The target was an ArsR family transcriptional regulator from Streptomyces, possibly a single domain of the full protein. Its site combined a helical surface with neighbouring strands and loops, and was rich in arginine. The binder was an antibody Fv.

Target sequence: MNREGPVVLVDGEGVPVPEPLGKLIGFARARILILLDTPRSTSDLVALGGQALGSVGNHLKVLRDACLVERQRVGRSVLYRRTDVGEIIVKASER

Starting Fv: VH: QVQLVESGAEVKKPGSSVKVSCKASGGTFSKYDYSWVRQAPGRGLEWMGRFLTKYDDANYAQNFPGRVTITADKSTSTVYMELRSLTSDDTAVYYCAREHNQEGLDVWGQGTMVTVSS VL: AIRMTQSPSTLSASVGDRVTITCRASQTVLFLLAWYQQKPGKAPKLLIYDADHLKSGVPSRFSGSGSGTEFTLTISSLQPDDFATYYCQQLGEDPPETFGQGTRLEIK

A model of the two together, with the target as the first chain:
Amino acid sequence: MNREGPVVLVDGEGVPVPEPLGKLIGFARARILILLDTPRSTSDLVALGGQALGSVGNHLKVLRDACLVERQRVGRSVLYRRTDVGEIIVKASER
Amino acid sequence: QVQLVESGAEVKKPGSSVKVSCKASGGTFSKYDYSWVRQAPGRGLEWMGRFLTKYDDANYAQNFPGRVTITADKSTSTVYMELRSLTSDDTAVYYCAREHNQEGLDVWGQGTMVTVSS
Amino acid sequence: AIRMTQSPSTLSASVGDRVTITCRASQTVLFLLAWYQQKPGKAPKLLIYDADHLKSGVPSRFSGSGSGTEFTLTISSLQPDDFATYYCQQLGEDPPETFGQGTRLEIK
Repeated sequence: MNREGPVVLVDGEGVPVPEPLGKLIGFARARILILLDTPRSTSDLVALGGQALGSVGNHLKVLRDACLVERQRVGRSVLYRRTDVGEIIVKASER
Repeated sequence: QVQLVESGAEVKKPGSSVKVSCKASGGTFSKYDYSWVRQAPGRGLEWMGRFLTKYDDANYAQNFPGRVTITADKSTSTVYMELRSLTSDDTAVYYCAREHNQEGLDVWGQGTMVTVSS
Repeated sequence: AIRMTQSPSTLSASVGDRVTITCRASQTVLFLLAWYQQKPGKAPKLLIYDADHLKSGVPSRFSGSGSGTEFTLTISSLQPDDFATYYCQQLGEDPPETFGQGTRLEIK
């Protein structure tokens, strides 16, 4: 894997966050975008990311408003996922 | 353009059932979920339940235990709501409305008046 | 179940006034809140979703704000067409999806 930017761990326990992405949109928010490499519910993001529900909700709203994520109903749940633009930004930050 | 057209007004006796239809046109039926919302005369809006078209399934508000069934016929792009064991408290206008991904109910039917009287 | 409480229940105002309607949830609904306008004999009309996203075709004098448990609908300069009843609705994952009891905006 060709990685061009450094990776910084958010809170030391979580999924690696590319430093350029974390600097661009904030590390807590970047972690959520990284975790969305797989479609996930808000509850999933809380469980995996270690942030409080309200904080996750605020980050998701910012990401959705920026068209980096979207949501879709799957059964009785609503899952968030990256848009094509969201995928591009993550990929670019990991070069 | 996008329309939801409901069946006509109904007058029912207590203890009977009513089934209201809602035909969707001007869009892709399976893209949306369809809610039923009722409004008693002079009262507010009461969410009853919705049909999850992608999953051919429904979920319901807790205050209608066992009395509401919501179904759909995808071949005719029609959603149905059946309310059983009617009482005079069920006299209301019944609306169907569609939703996409929690973005609110963006298209509404014209409403179906159901009057329950002895 | 999540309860939604609107205030005030009735609001009297004049054309040109700035009006604010509040909606409070018994539990957090994050940002998943919609606002509707309803005129007598008509179906409700969606104004705002996701707390602050204005639906296409809705005049820009309408705005929404808030998150968590407290939300506001603001009309910056009231027009004659704006006298109606307004409802909020939470669209979170906690069924049933509930409406506030409504706020009737009347001409003073």

All structures and outcomes here were computed, not measured. Binder residues carry H: (heavy chain) or L: (light chain), and target residues have no prefix. Numbering is sequential along each chain rather than by an antibody scheme.

At the start, the heavy chain lay along the stretch from Arg71 to Val78, with H:Glu103 reaching to Arg64, while the light chain covered the helix from Leu53 to Asp65. Each variant was made from the incumbent, the best design so far, and compared with it.

Predicted engagement of the target by the H:D33S/H:A58V/L:F31Y variant was about unchanged. In CDR-L1, L:Phe31 had packed against Gly57, Leu60 and Lys61. Tyrosine kept the Lys61 contact and added hydrogen bonds to Arg71 and Tyr80. The heavy-chain swaps gave up a salt bridge to Arg73 and a backbone hydrogen bond to Arg76. Gains and losses may have cancelled, and the starting design stayed.

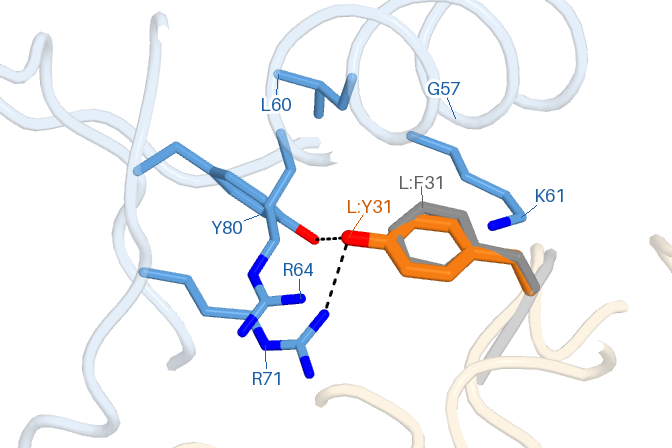
L:F31Y is shown near Lys61, Arg71 and Tyr80, with the old side chain gray, the new one orange and target residues blue. In every panel, a dashed line is a polar contact in that particular model; a bond that most other predictions lack is treated as absent in the text.

The binder with H:E103L was a weaker predicted hit than the incumbent. This CDR-H3 glutamate had formed a salt bridge with Arg64, whereas leucine only grazed Arg64 and Arg71. Since the swap was made alone, it suggested that a hydrophobic side chain could not make up for the lost charge pair.

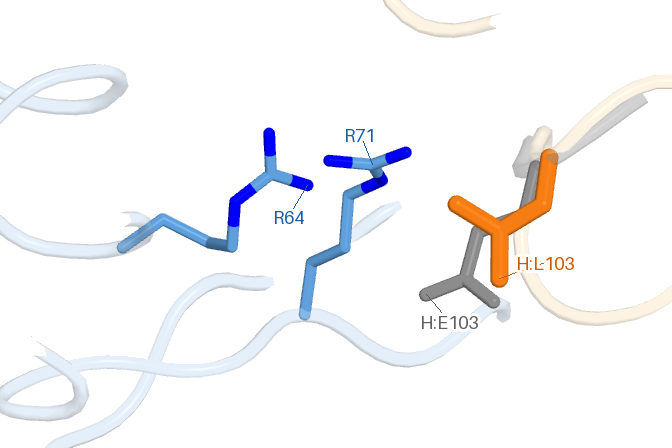
H:E103L is shown beside Arg64 and Arg71.

H:Q102L was predicted to be favorable for binding and became the incumbent. At the adjacent CDR-H3 position, glutamine had packed on Val78 and hydrogen-bonded to Arg71 through its backbone. Leucine kept both and also packed against Arg71 and Arg73, while H:Glu99 gained a salt bridge to Arg73. Arginine has a hydrocarbon stem beneath its charged tip, and these stems, with Val78, probably offered leucine a nonpolar resting place.

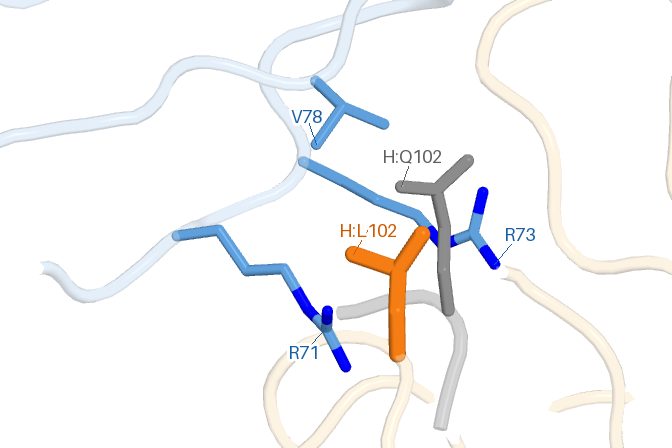
H:Q102L is shown with Arg71, Arg73 and Val78.

The binder bearing H:D33E/L:L30R/L:L91F was predicted to stick far worse than the incumbent. L:Leu30 in CDR-L1 had rested on Thr42, Leu53 and Gly57, but arginine retained only Leu53, plausibly a poor fit for this uncharged patch. H:Glu33 stayed marginal to Arg73, and L:Phe91 lost the leucine's faint contact with it. H:Arg50 and H:Leu52 also stopped packing on Arg73, so the damage was spread across both chains.

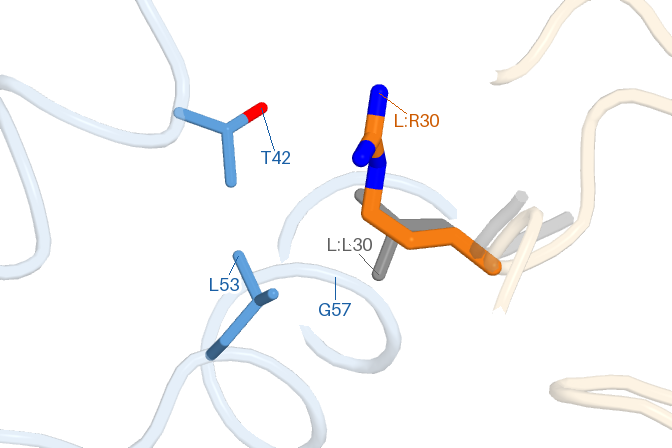
L:L30R is shown against Thr42, Leu53 and Gly57.

Modelled engagement by the H:Y55E/L:F31L/L:D52S variant fell sharply. In CDR-H2, H:Glu55 preserved the tyrosine's packing on Val74 and added a hydrogen bond to the Gly75 backbone. However, L:Leu31 no longer covered Gly57 and Leu60, and serine at L:52 in CDR-L2 removed a salt bridge to Lys61. A looser hold on the helix was the likely cost.

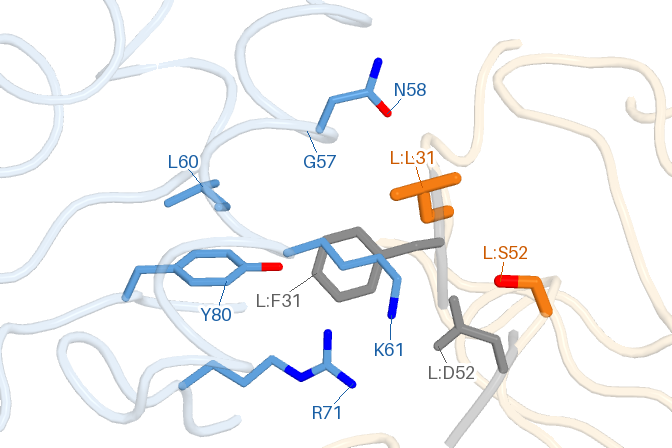
L:F31L/L:D52S is shown near Gly57, Leu60 and Lys61.

With H:L52K/H:E103T/L:L32H, the binder was a weaker predicted hit. H:Leu52 in CDR-H2 had packed on Arg73 and Gly75, and lysine traded that for a hydrogen bond to the Gly75 backbone. Threonine at H:103 lost the Arg64 salt bridge, as leucine had. L:His32 turned a marginal contact with Tyr80 into a hydrogen bond, which apparently did not compensate.

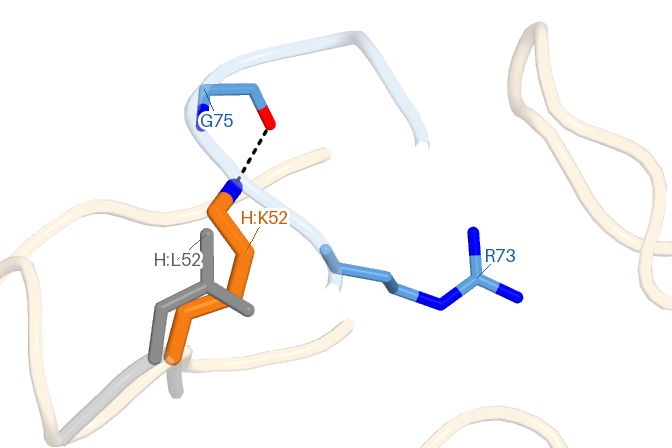
H:L52K is shown beside Arg73 and Gly75.

H:R50L/H:L102I/L:P95L was favorable for predicted binding and was carried forward. Leucine at H:50 in CDR-H2 removed a positive charge that had sat close to Arg73. H:Ile102 kept the leucine's contacts and added Gln72. In CDR-L3, L:Pro95 had made no lasting contact, but leucine packed on Arg73 and Arg76 and hydrogen-bonded to Arg76 through its backbone. The backbones of L:Leu91 and L:Gly92 also bonded to Arg73. Replacing proline frees a backbone NH and may have let the loop settle onto the target, though no swap was tested alone.

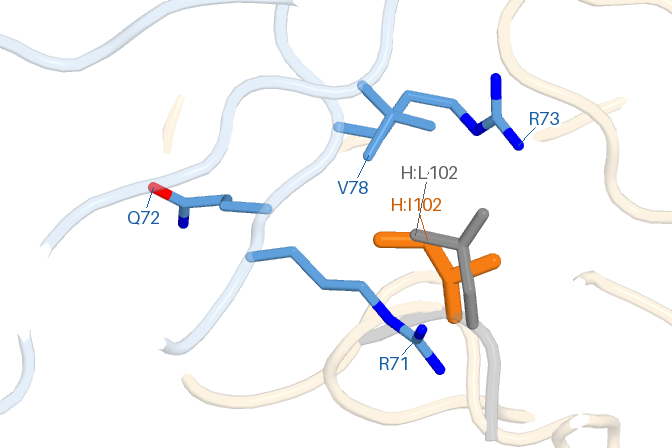
H:L102I is shown with Arg71, Gln72, Arg73 and Val78.

The binder bearing L:F31I/L:L95R/L:P96N was expected to stick far worse than the incumbent. Isoleucine lost the phenylalanine's packing on the helix and merely brushed Arg71. L:Arg95 still packed on Arg76, but brought a like charge close to it and lost the backbone hydrogen bonds. L:Asn96 made no stable contact. The bonds from L:Glu93 to Val78 and L:Asp94 to Ser77 also went, suggesting that CDR-L3 had loosened.

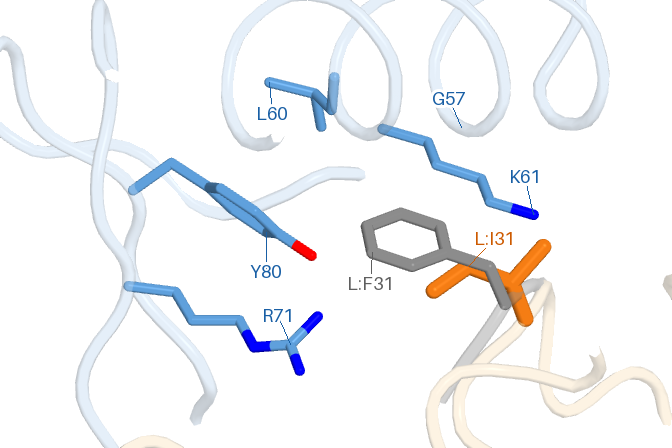
L:F31I is shown near Gly57, Leu60, Lys61 and Arg71.

Computed engagement by the H:E103A/L:F31L/L:P96V variant waned severely. Alanine gave up both the packing and the salt bridge with Arg64. L:Leu31 left the helix for Arg71, Val78 and Tyr80 in a shifted pose, and L:Val96 lost the proline's slight touch on Arg76. H:Asp33 regained its Arg73 salt bridge, but that seemingly could not offset the lost helix contacts.

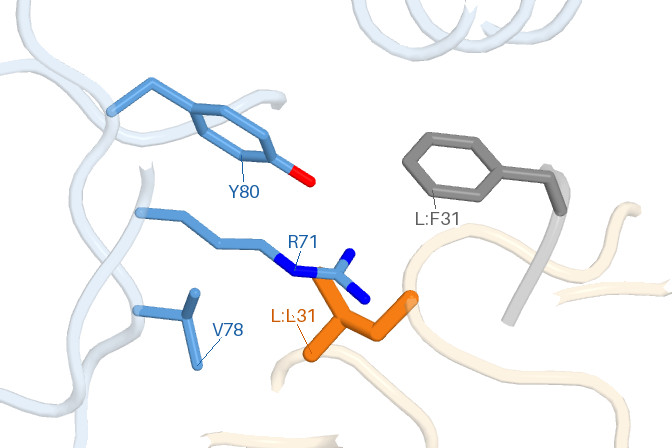
L:F31L is shown near Arg71, Val78 and Tyr80, with the old binder laid onto the new pose.

The binder with H:I102E/L:L32S/L:D50K was a much weaker predicted hit. L:Asp50 in CDR-L2 had paired with Arg64 and Arg71. Lysine paired with Asp65 instead, but put a positive charge next to Arg64. H:Glu102 took up salt bridges to Arg64 and Arg71 while losing the packing on Gln72, Arg73 and Val78, and H:Glu103 lost its own bridge. L:Ser32 remained peripheral. The new charge pairs thus seemed to come at the expense of established ones.

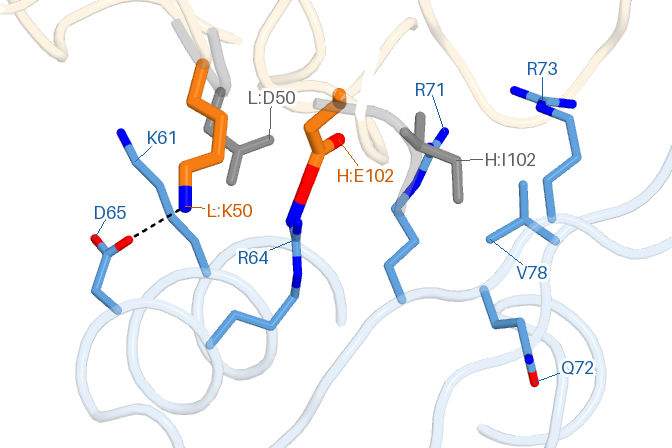
H:I102E/L:D50K is shown with Arg64, Asp65, Arg71, Arg73 and Val78.

H:D57A/L:F31W/L:D52G was predicted to be unfavorable for binding. Tryptophan stayed on the helix, hydrogen-bonding to the Gly57 backbone and packing on Lys61, Arg64 and Arg71, although L:Leu30 lost Gly57. Glycine at L:52 removed the Lys61 salt bridge, and alanine at H:57 in CDR-H2 dropped only a faint contact with Gly75. The missing bridge may have outweighed whatever the larger ring offered.

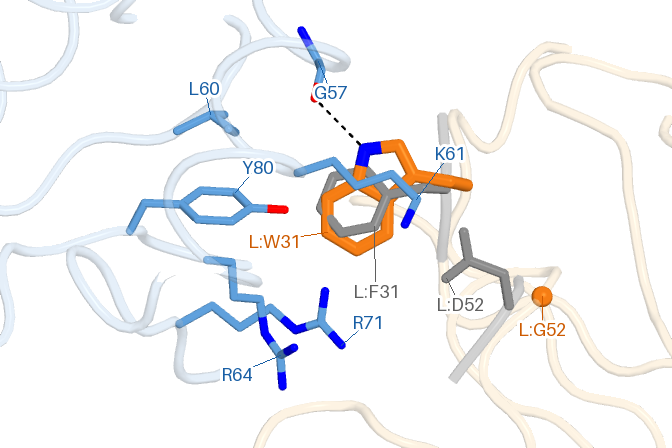
L:F31W/L:D52G is shown near Gly57, Lys61, Arg64 and Arg71.

The binder bearing H:D57E/L:F31Y/L:E97Y was modelled to stick better than the incumbent and replaced it. L:Tyr31 packed on Gly57 and Lys61 while hydrogen-bonding to Arg71 and Tyr80, linking the helix to the strands. In CDR-L3, L:Tyr97 exchanged a salt bridge with Arg73 for a hydrogen bond and packing, a combination that can suit arginine's flat, charged tip. H:Glu57 hardly reached Gly75, like the aspartate before it. The tyrosines were the likelier contributors, but neither was isolated, and L:F31Y had earlier been part of a neutral variant.

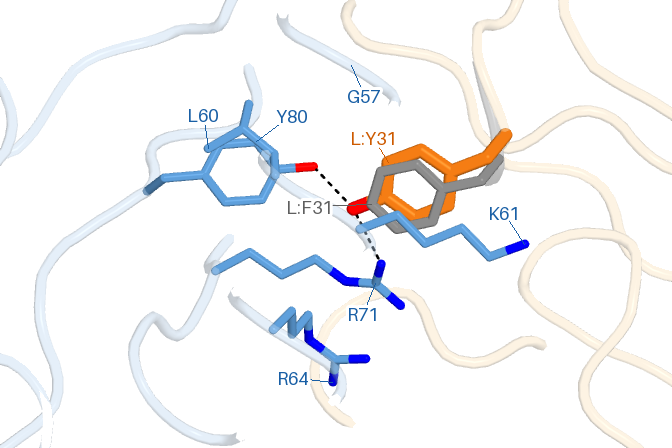
L:F31Y is shown with Gly57, Lys61, Arg71 and Tyr80.

Predicted engagement by the H:I102K/L:D94S/L:L95P variant dropped steeply. Lysine at H:102 kept only Val78, losing Arg71 and Arg73, which probably repelled it. L:Ser94 lost the aspartate's hydrogen bond to Ser77, and restoring proline at L:95 erased that position's packing and backbone bonds. CDR-H3 and CDR-L3 both lost contacts, so the blame could not be divided.

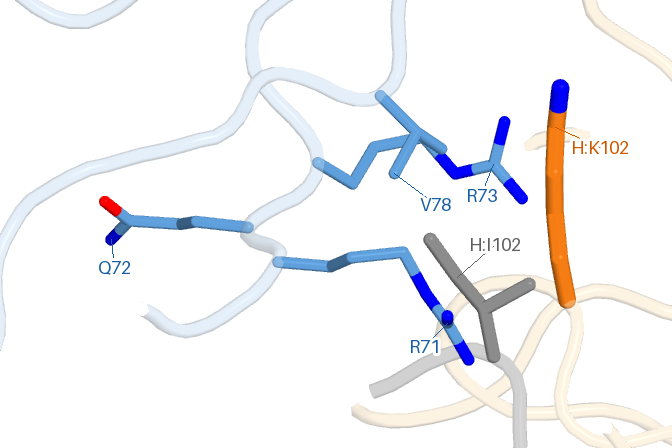
H:I102K is shown among Arg71, Gln72, Arg73 and Val78.

With H:L52P/L:D50Y/L:P96S, the binder was a far weaker computed hit. Tyrosine at L:50 packed on Arg64 but could not replace the aspartate's salt bridges to Arg64 and Arg71, and the backbone bond to Lys61 vanished. H:Pro52 kept Arg73 but lost Gly75, and L:Ser96 lost a slight contact with Arg76. The backbones of H:Asn101 and H:Ile102 also released Arg71, suggesting that this arginine had been a shared anchor for both chains.

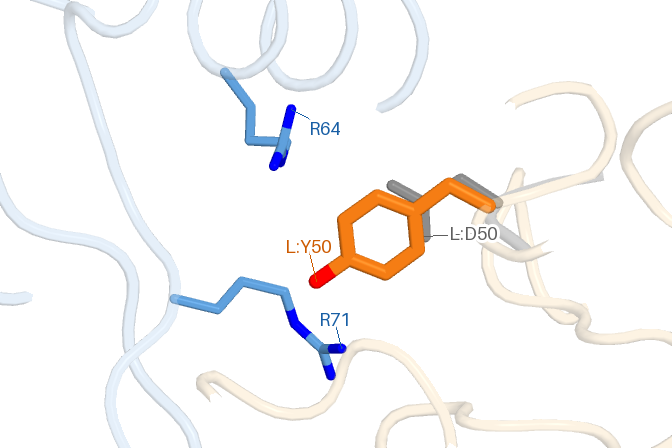
L:D50Y is shown beside Arg64 and Arg71.

H:L50R/H:I102W/L:Y31F was strongly unfavorable for predicted binding. Arginine at H:50 brought back the like charge near Arg73. H:Trp102 still packed on Arg71, Arg73 and Val78 but lost the backbone hydrogen bond to Arg71, perhaps because its bulk displaced the loop. L:Phe31 kept the helix packing but, lacking a hydroxyl, could not bond to Arg71 or Tyr80.

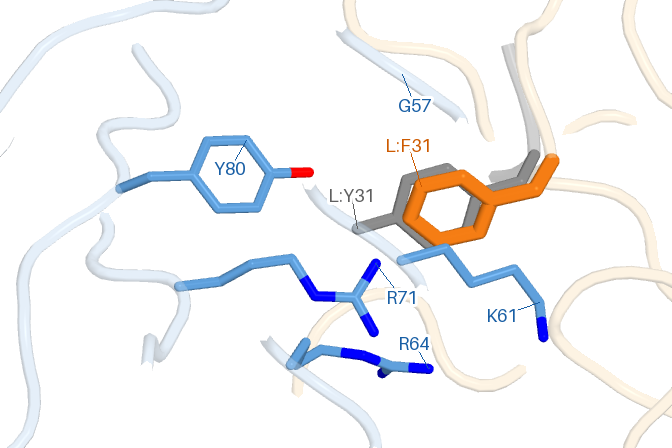
L:Y31F is shown with Gly57, Lys61, Arg71 and Tyr80.

The binder bearing H:I102F/L:Y31R/L:L32F was predicted to stick far worse than the incumbent. It could not be placed reliably on the target, so there were no new contacts to explain the result. The swaps replaced the isoleucine lying on Arg71, Arg73 and Val78, the tyrosine linking helix and strands, and a leucine at the edge of Arg71. Crowding and charge repulsion were possible causes.

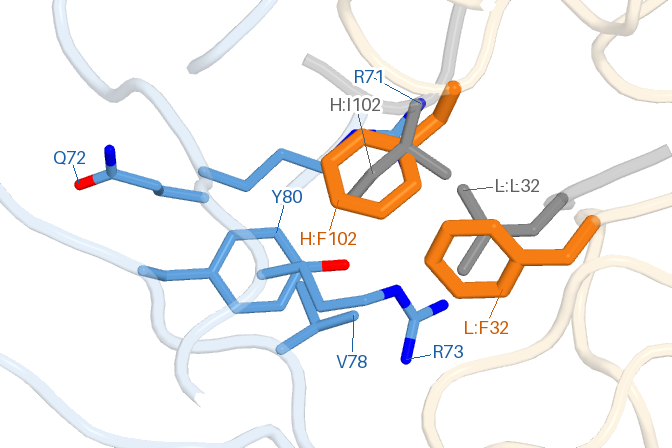
H:I102F/L:L32F is shown near Arg71, Arg73, Val78 and Tyr80.

The best design overall was the H:D57E/L:F31Y/L:E97Y variant, which differed from the start by H:R50L/H:D57E/H:Q102I/L:F31Y/L:P95L/L:E97Y. Its predicted binding was far better than the starting design's, and its interface was modelled with confidence.

Final Fv: VH: QVQLVESGAEVKKPGSSVKVSCKASGGTFSKYDYSWVRQAPGRGLEWMGLFLTKYDEANYAQNFPGRVTITADKSTSTVYMELRSLTSDDTAVYYCAREHNIEGLDVWGQGTMVTVSS VL: AIRMTQSPSTLSASVGDRVTITCRASQTVLYLLAWYQQKPGKAPKLLIYDADHLKSGVPSRFSGSGSGTEFTLTISSLQPDDFATYYCQQLGEDLPYTFGQGTRLEIK

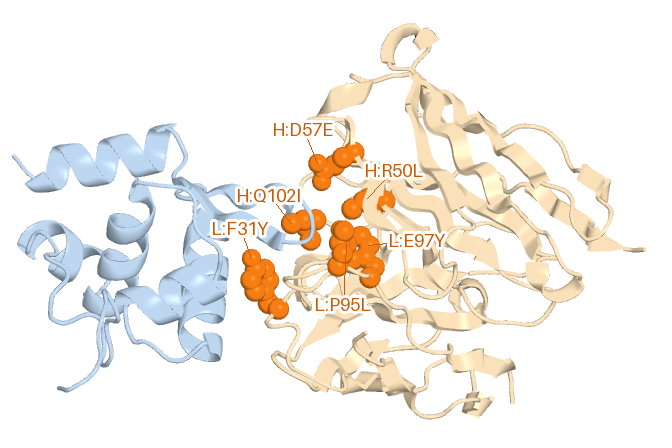
The final complex is shown with the target pale blue, the binder pale orange and side chains that differ from the start as orange spheres.

On this target, the predictions favored acidic side chains facing the basic helix and Arg71: H:Glu103 at Arg64, L:Asp50 at Arg64 and Arg71, and L:Asp52 at Lys61. Around Arg73 they favored packing and hydrogen bonds, with leucine or isoleucine at H:102, leucine at H:52 and L:95, tyrosine at L:97, and the CDR-L3 backbone bonded to Arg73, Arg76 and Val78. Tyrosine at L:31 served both helix and strands, with L:Leu30 covering Thr42 and Leu53 alongside it.

The predictions disfavored removing those acidic anchors, adding positive charge near the target's arginines, placing charged or aromatic residues at H:102, using aliphatic residues at L:31, and returning proline to L:95. Only H:Q102L and H:E103L were tested singly, so the other preferences were inferred from combined swaps.